The target is dihydroneopterin aldolase.

Target sequence: MPLPSLLSSDSLTRFVLEGIDLELEIGINAFEIGKPQKVSLTVSVEVPDTLCHIADSREGLLSGYDYNHVYDAIKQAISEPVTLIEVLAQRIADLLLRNPEVRVCEIKVMKYRMWPEVATVSVSIRRSQPLRPGAV

Starting minibinder sequence: MTLEEVKPYNRDRFQILLYLMRRSDPNLVDEATVHVRLLPDPDIDDPDDIEYLDAIGTISRDADGRITIRMSVEYRKN

Predicted starting complex, target first:
Amino acid sequence: MPLPSLLSSDSLTRFVLEGIDLELEIGINAFEIGKPQKVSLTVSVEVPDTLCHIADSREGLLSGYDYNHVYDAIKQAISEPVTLIEVLAQRIADLLLRNPEVRVCEIKVMKYRMWPEVATVSVSIRRSQPLRPGAV
Amino acid sequence: MTLEEVKPYNRDRFQILLYLMRRSDPNLVDEATVHVRLLPDPDIDDPDDIEYLDAIGTISRDADGRITIRMSVEYRKN
């Protein structure tokens, strides 16, 4: 194996979808049941740069990685009932990390007026997975 | 951080941060951050004294698997 190059193809591109406003049935308190609640999502991922070049063309959009993959994971995560904001964050992370090319993800879920004395609550998580080496 | 760093009005409300921090599983994430913004004390009349409390808790796992919990408060005018 040659000495690792400082020009390694391990470079990552970060995609960020900020301020995604949703109305969801989420929460376990009596006043929340059956009533859509406002939440705000911020989601980011880091993927290898090479997948971004593939997504430059119409053909590459089918095999590369772009912001639509993040948005699709969000849509899938909210297609089923969720009870807590930290559960939603982990569900989004699980869906994103099913793709081994997603090296890092960060998910922030913010909820308004969770309790009378609370203006906002947010939970942010960061998860990563290692670069997968070749098969042995 | 101690409860002495939280003004008396906000002490019981700081328990919201602690409750949410307990729901996080440090073995599932590299880092988790809970941020709670509390509404100002309604008994304060001087607009120069009105503040929001931002209570922030972070659970981190380092490369050795050690878990660190940090908590802080910040008083901010909006």

Every structure and binding outcome described here is a computational prediction, not a measurement.

Round 1 changes binder Arg22 to Glu, Asp30 to Phe and Leu39 to Lys, and the predicted effect is negative. Phe30 still touches target Arg127 but gives up the aspartate's salt bridge to Arg126 and hydrogen bonds to Arg126 and Ser128. Lys39 keeps a backbone bond to target Glu117 without the leucine's packing across Glu117 to Ala119. Position 22 makes no stable contact. The binder shifts, and no single replacement can be blamed.

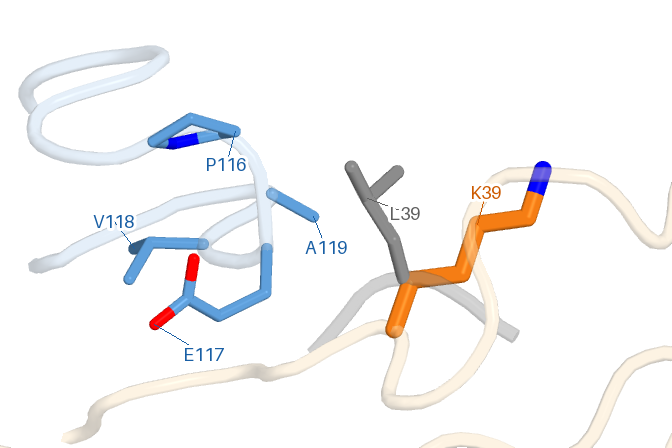
Leu39 to Lys beside target Pro116 to Ala119, with the old side chain gray, the new one orange and target residues blue. Here and below, any dashes link polar atoms that lie close in one sampled model; the text goes by what most predictions agree on, which may be fewer bonds.

In round 2, binder Ala32 to Gly and Arg37 to Tyr give a predicted loss. Arg37, in the binder's first strand, forms backbone hydrogen bonds with target Ala119 and Thr120, while Ala32 grazes target Ser124 and Ile125. The variant docks differently, with neither new residue steadily engaged, suggesting disrupted strand pairing.

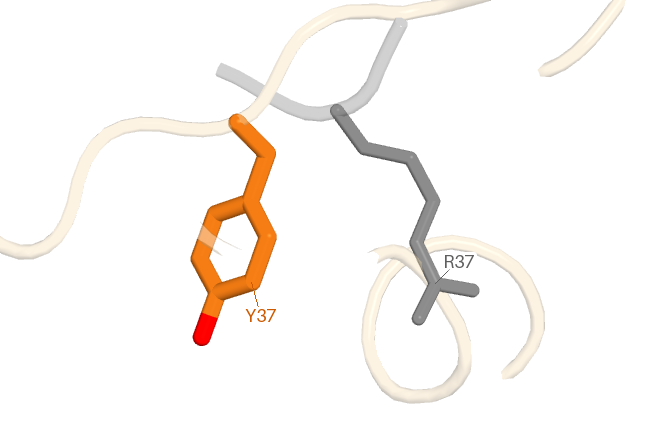
Arg37 to Tyr, with the old binder overlaid on the new pose and no target residue near enough to draw.

Round 3 combines binder Val6 to Ala, Pro8 to Glu and Leu28 to Gln, leaving predicted binding essentially unchanged. The two helix positions have no lasting target contact. In the loop, Gln28 only brushes target Arg127, losing the backbone hydrogen bond made by Leu28. The starting sequence remains the working design.

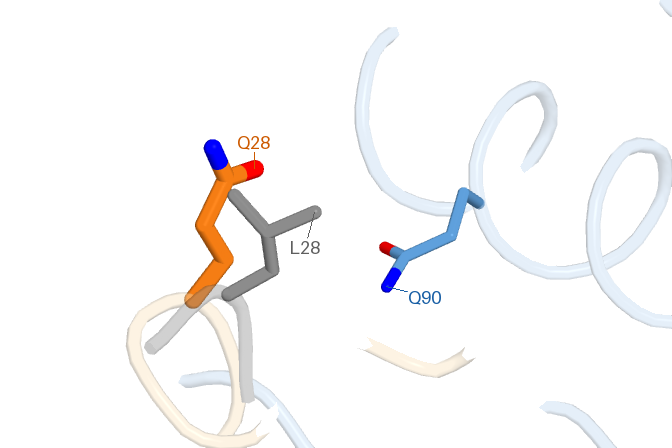
Leu28 to Gln, shown with target Gln90.

Round 4 changes binder Leu28 to Asp and Asp30 to Tyr, and the variant is predicted to bind better. Asp28 forms a salt bridge with target Arg127 and rests against Ser128 and Gln129. Tyr30 trades the aspartate's polar contacts for a hydrogen bond to target Gln90 and packing against Gln90, Ile125 and Arg127, a mixed surface that plausibly suits a ring with a hydroxyl.

The binder shifts, bringing its Tyr9, Arg13 and Ile16 to target Glu117, Glu86 and Leu84, respectively. The latter two contacts also appear in round 1, so they do not ensure a gain. Both replacements enter the working design, their individual contributions unresolved.

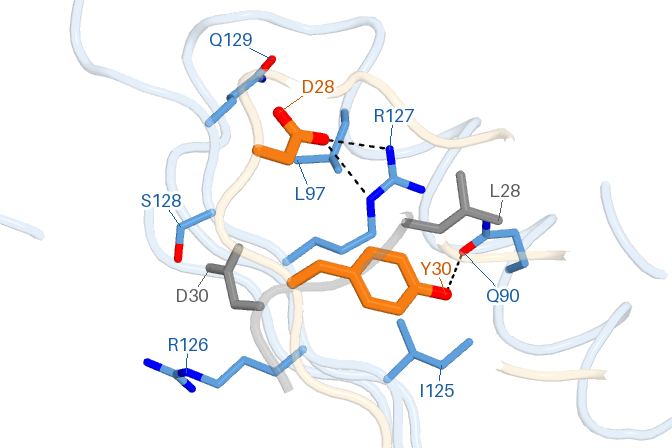
Asp30 to Tyr and Leu28 to Asp, with target Gln90, Leu97 and Ile125 to Gln129.

For round 5, binder Ser24 to Leu and Leu39 to Phe have a negative predicted effect. Ser24 lightly touches target Gln90 and Arg127, whereas Leu24 lies against Glu86, perhaps a poor match of hydrocarbon and charge. Phe39 retains the leucine's contacts and adds target Val118. Elsewhere, binder Tyr9 loses its hydrogen bond and Asp28 its packing.

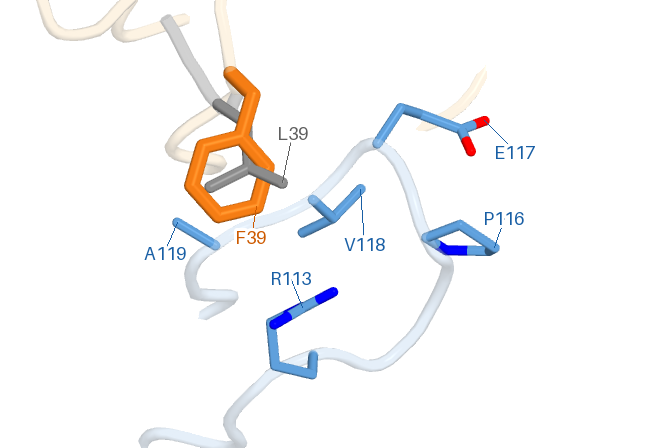
Leu39 to Phe beside target Arg113 and Pro116 to Ala119.

Round 6 introduces binder Pro8 to Gln, Asp28 to Asn and Ala55 to Val, for a predicted gain. Asn28 exchanges the salt bridge to target Arg127 for a hydrogen bond, so a charge appears unnecessary here. Positions 8 and 55 make no steady target contact, although removing proline may help the first helix. Binder Met1 now reaches target Trp115 and Glu117, while binder Tyr9 loses its bond to Glu117. All three replacements are carried forward.

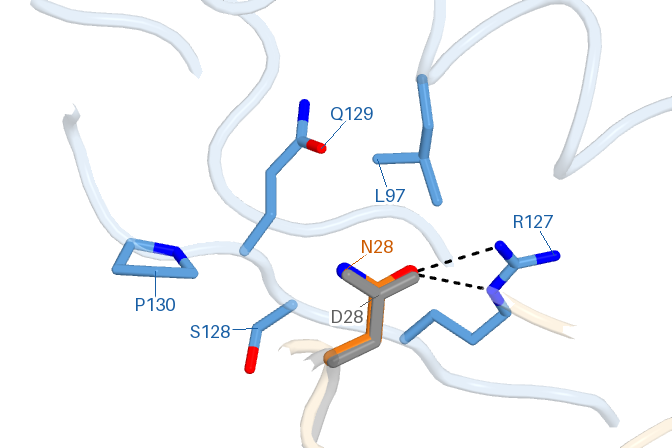
Asp28 to Asn, with target Leu97 and Arg127 to Pro130.

In round 7, binder Asn10 to Val alone has a positive predicted effect. Neither residue at this helix position engages the target, but binder Val36 gains contact with target Val118, and binder Leu38 with target Glu117. The benefit is presumably indirect, perhaps through how the helix supports the strand. Val10 joins the working design.

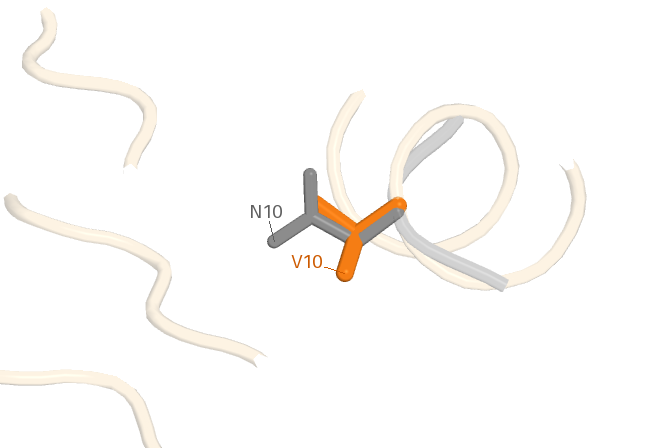
Asn10 to Val, with no target residue close enough to draw.

Round 8 tests binder Ala32 to Trp, His35 to Gln and Leu39 to His, which together are predicted to bind worse. Trp32 spreads across target Glu86, Ala89, Gln90, Val123 and Ile125. Gln35 preserves backbone pairing with target Ser122, and His39 adds hydrogen bonds to target Arg113 and Pro116 but leaves Ala119. The added contacts do not explain the loss, though the bulky tryptophan may disturb binder Tyr30, which stops packing against target Gln90.

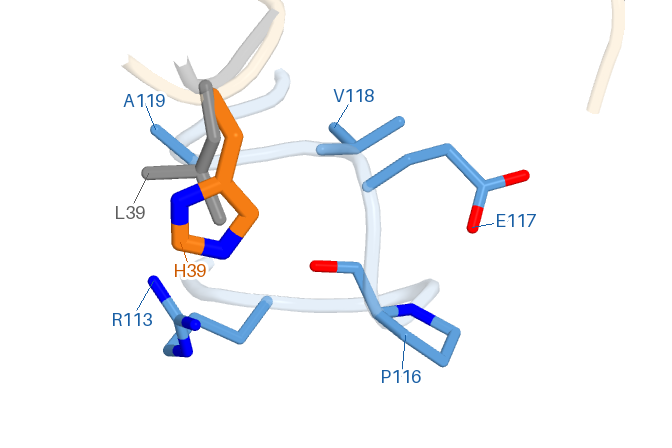
Leu39 to His beside target Arg113 and Pro116 to Ala119.

Round 9 changes binder Val34 to Leu, with a neutral predicted effect. Valine at this strand position only skims target Ser122 and Val123. The longer leucine also reaches target Glu86 and Val121, but just as lightly. The working design keeps Val34.

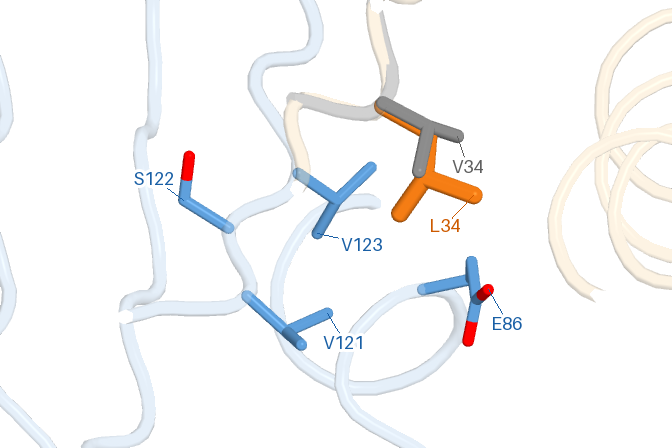
Val34 to Leu, with target Glu86 and Val121 to Val123.

In round 10, binder Arg37 to Trp and Leu38 to Arg produce a large predicted loss. In the working design, Arg37 pairs through its backbone with target Ala119 and Thr120, and Leu38 lies against target Glu117 and Val118. The variant cannot be placed reliably. Added bulk at 37 or charge at 38 may unsettle this end of the strand.

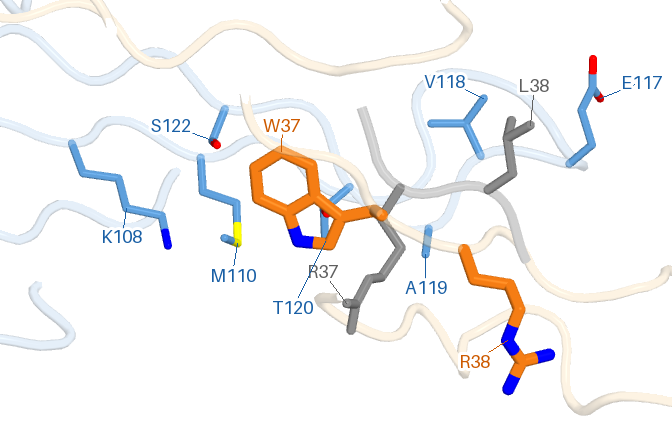
Arg37 to Trp and Leu38 to Arg overlaid on the earlier pose, with target Lys108, Met110, Glu117 to Thr120 and Ser122.

With binder Ser24 to Tyr and Glu31 to Tyr, the round 11 variant is predicted to bind worse. Tyr24 hydrogen-bonds to target Gln90 and Asp94, and Tyr31 maintains backbone pairing with target Arg126. However, binder Leu20 and Asn28 lose their hydrogen bonds to target Gln90 and Arg127, respectively, and binder Asn27 leaves target Pro130. As in round 5, a larger residue at 24 may gain contacts at the expense of existing ones.

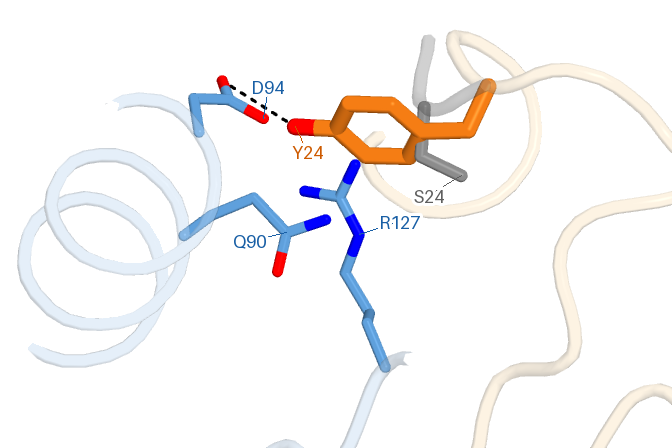
Ser24 to Tyr, with target Gln90, Asp94 and Arg127.

Round 12 changes binder Arg13 to Lys, Glu31 to Arg and Leu38 to Lys, and predicted binding stays about level. Lys13 preserves the salt bridge with target Glu86. Arg31 keeps its backbone bond to target Arg126 despite bringing like charges together, while Lys38 only grazes the leucine's former partners. None is retained.

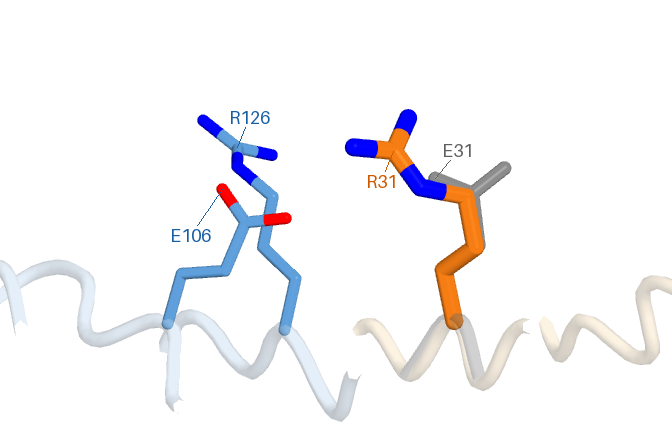
Glu31 to Arg, with target Glu106 and Arg126.

In round 13, binder Ala32 to Asp has a strongly negative predicted effect. Asp32 packs against target Ile125, hydrogen-bonds to the Arg126 backbone and forms a salt bridge with Arg127. Meanwhile, binder Leu20 and Asn28 lose their hydrogen bonds, and Tyr30 its packing against target Gln90. Those losses, and perhaps the cost of stripping water from a carboxylate, seem to outweigh the new bonds.

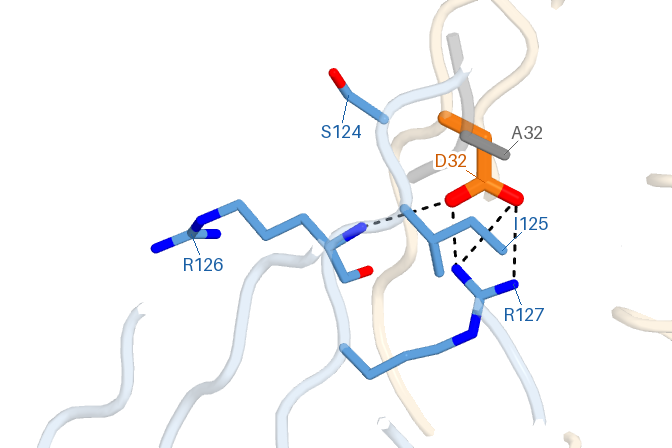
Ala32 to Asp beside target Ser124 to Arg127.

Round 14 changes binder Leu20 to Gly, for a large predicted loss. From the first helix, Leu20 rests against target Glu86, Val87 and Gln90, and its backbone hydrogen-bonds to Gln90. The variant has no dependable modelled placement. Glycine both removes the side chain and favors helices poorly, so a loosened helix may be responsible.

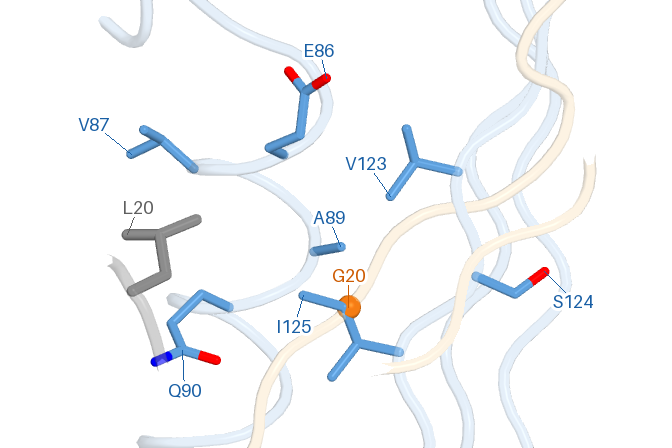
Leu20 to Gly overlaid on the earlier pose, with target residues including Glu86, Val87, Gln90 and Ile125.

Round 15 combines binder Leu20 to Tyr, His35 to Gln and Arg37 to Tyr, and is predicted to bind far worse. The complex is too uncertain to assign contacts. Tyr20 may be too large for the leucine's place against the target helix, but aromatic residues at binder position 37 also accompany the losses in rounds 2 and 10, so the cause remains open.

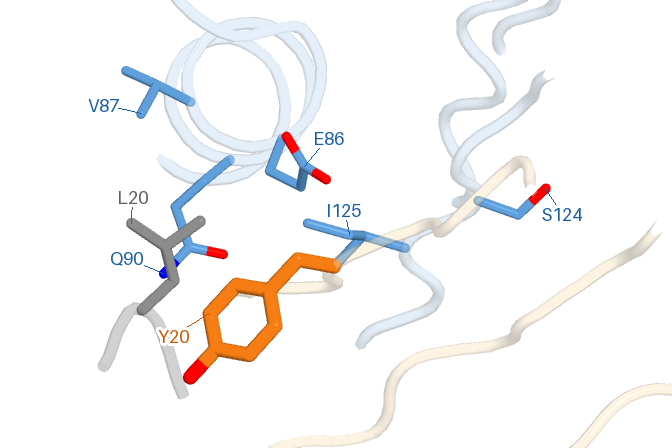
Leu20 to Tyr overlaid on the earlier pose, with target Glu86, Val87, Gln90, Ser124 and Ile125.

In round 16, binder Leu20 to Ala makes little predicted difference. Ala20 gives up target Glu86 and Val87 but keeps both packing and the backbone bond with Gln90. Set against glycine, this suggests that helix stability and the Gln90 contact matter more than leucine's full reach. The working design keeps Leu20.

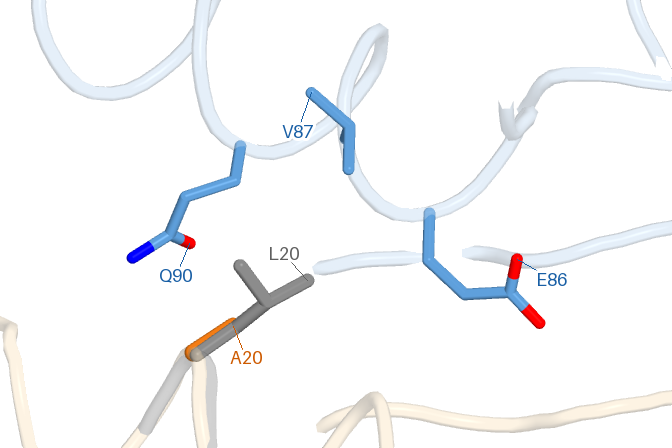
Leu20 to Ala, with target Glu86, Val87 and Gln90.

The best design overall comes from round 7 and is predicted to bind far better than the start. It carries Pro8 to Gln, Asn10 to Val, Leu28 to Asn, Asp30 to Tyr and Ala55 to Val.

Final sequence: MTLEEVKQYVRDRFQILLYLMRRSDPNNVYEATVHVRLLPDPDIDDPDDIEYLDVIGTISRDADGRITIRMSVEYRKN

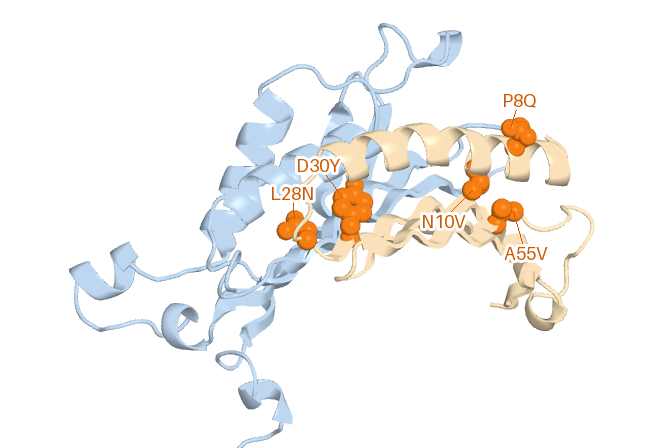
The final complex, with the target pale blue, the binder pale orange and side chains that differ from the start as orange spheres.

The predictions favor a binder strand whose residues 29, 31, 33, 35 and 37, followed by loop residue 39, pair through the backbone along target Ser128 to Glu117. At one end, they favor tyrosine at binder position 30 against target Gln90, Ile125 and Arg127, together with a polar residue at 28 that bonds to Arg127. At the other, leucine serves at 39, although its alternatives appear only in combinations. The binder helix does best with a positive charge at 13 facing target Glu86, leucine or alanine at 20 facing target Gln90, and valine at 10 in an apparently supporting role.

The predictions most clearly disfavor glycine at binder position 20 and aspartate in place of the small Ala32. Less certainly, they disfavor bulky residues at 24 and 32 and aromatic ones at 20 and 37. Extra contacts tend to bring no predicted benefit when they displace existing ones around target Gln90 and Arg127.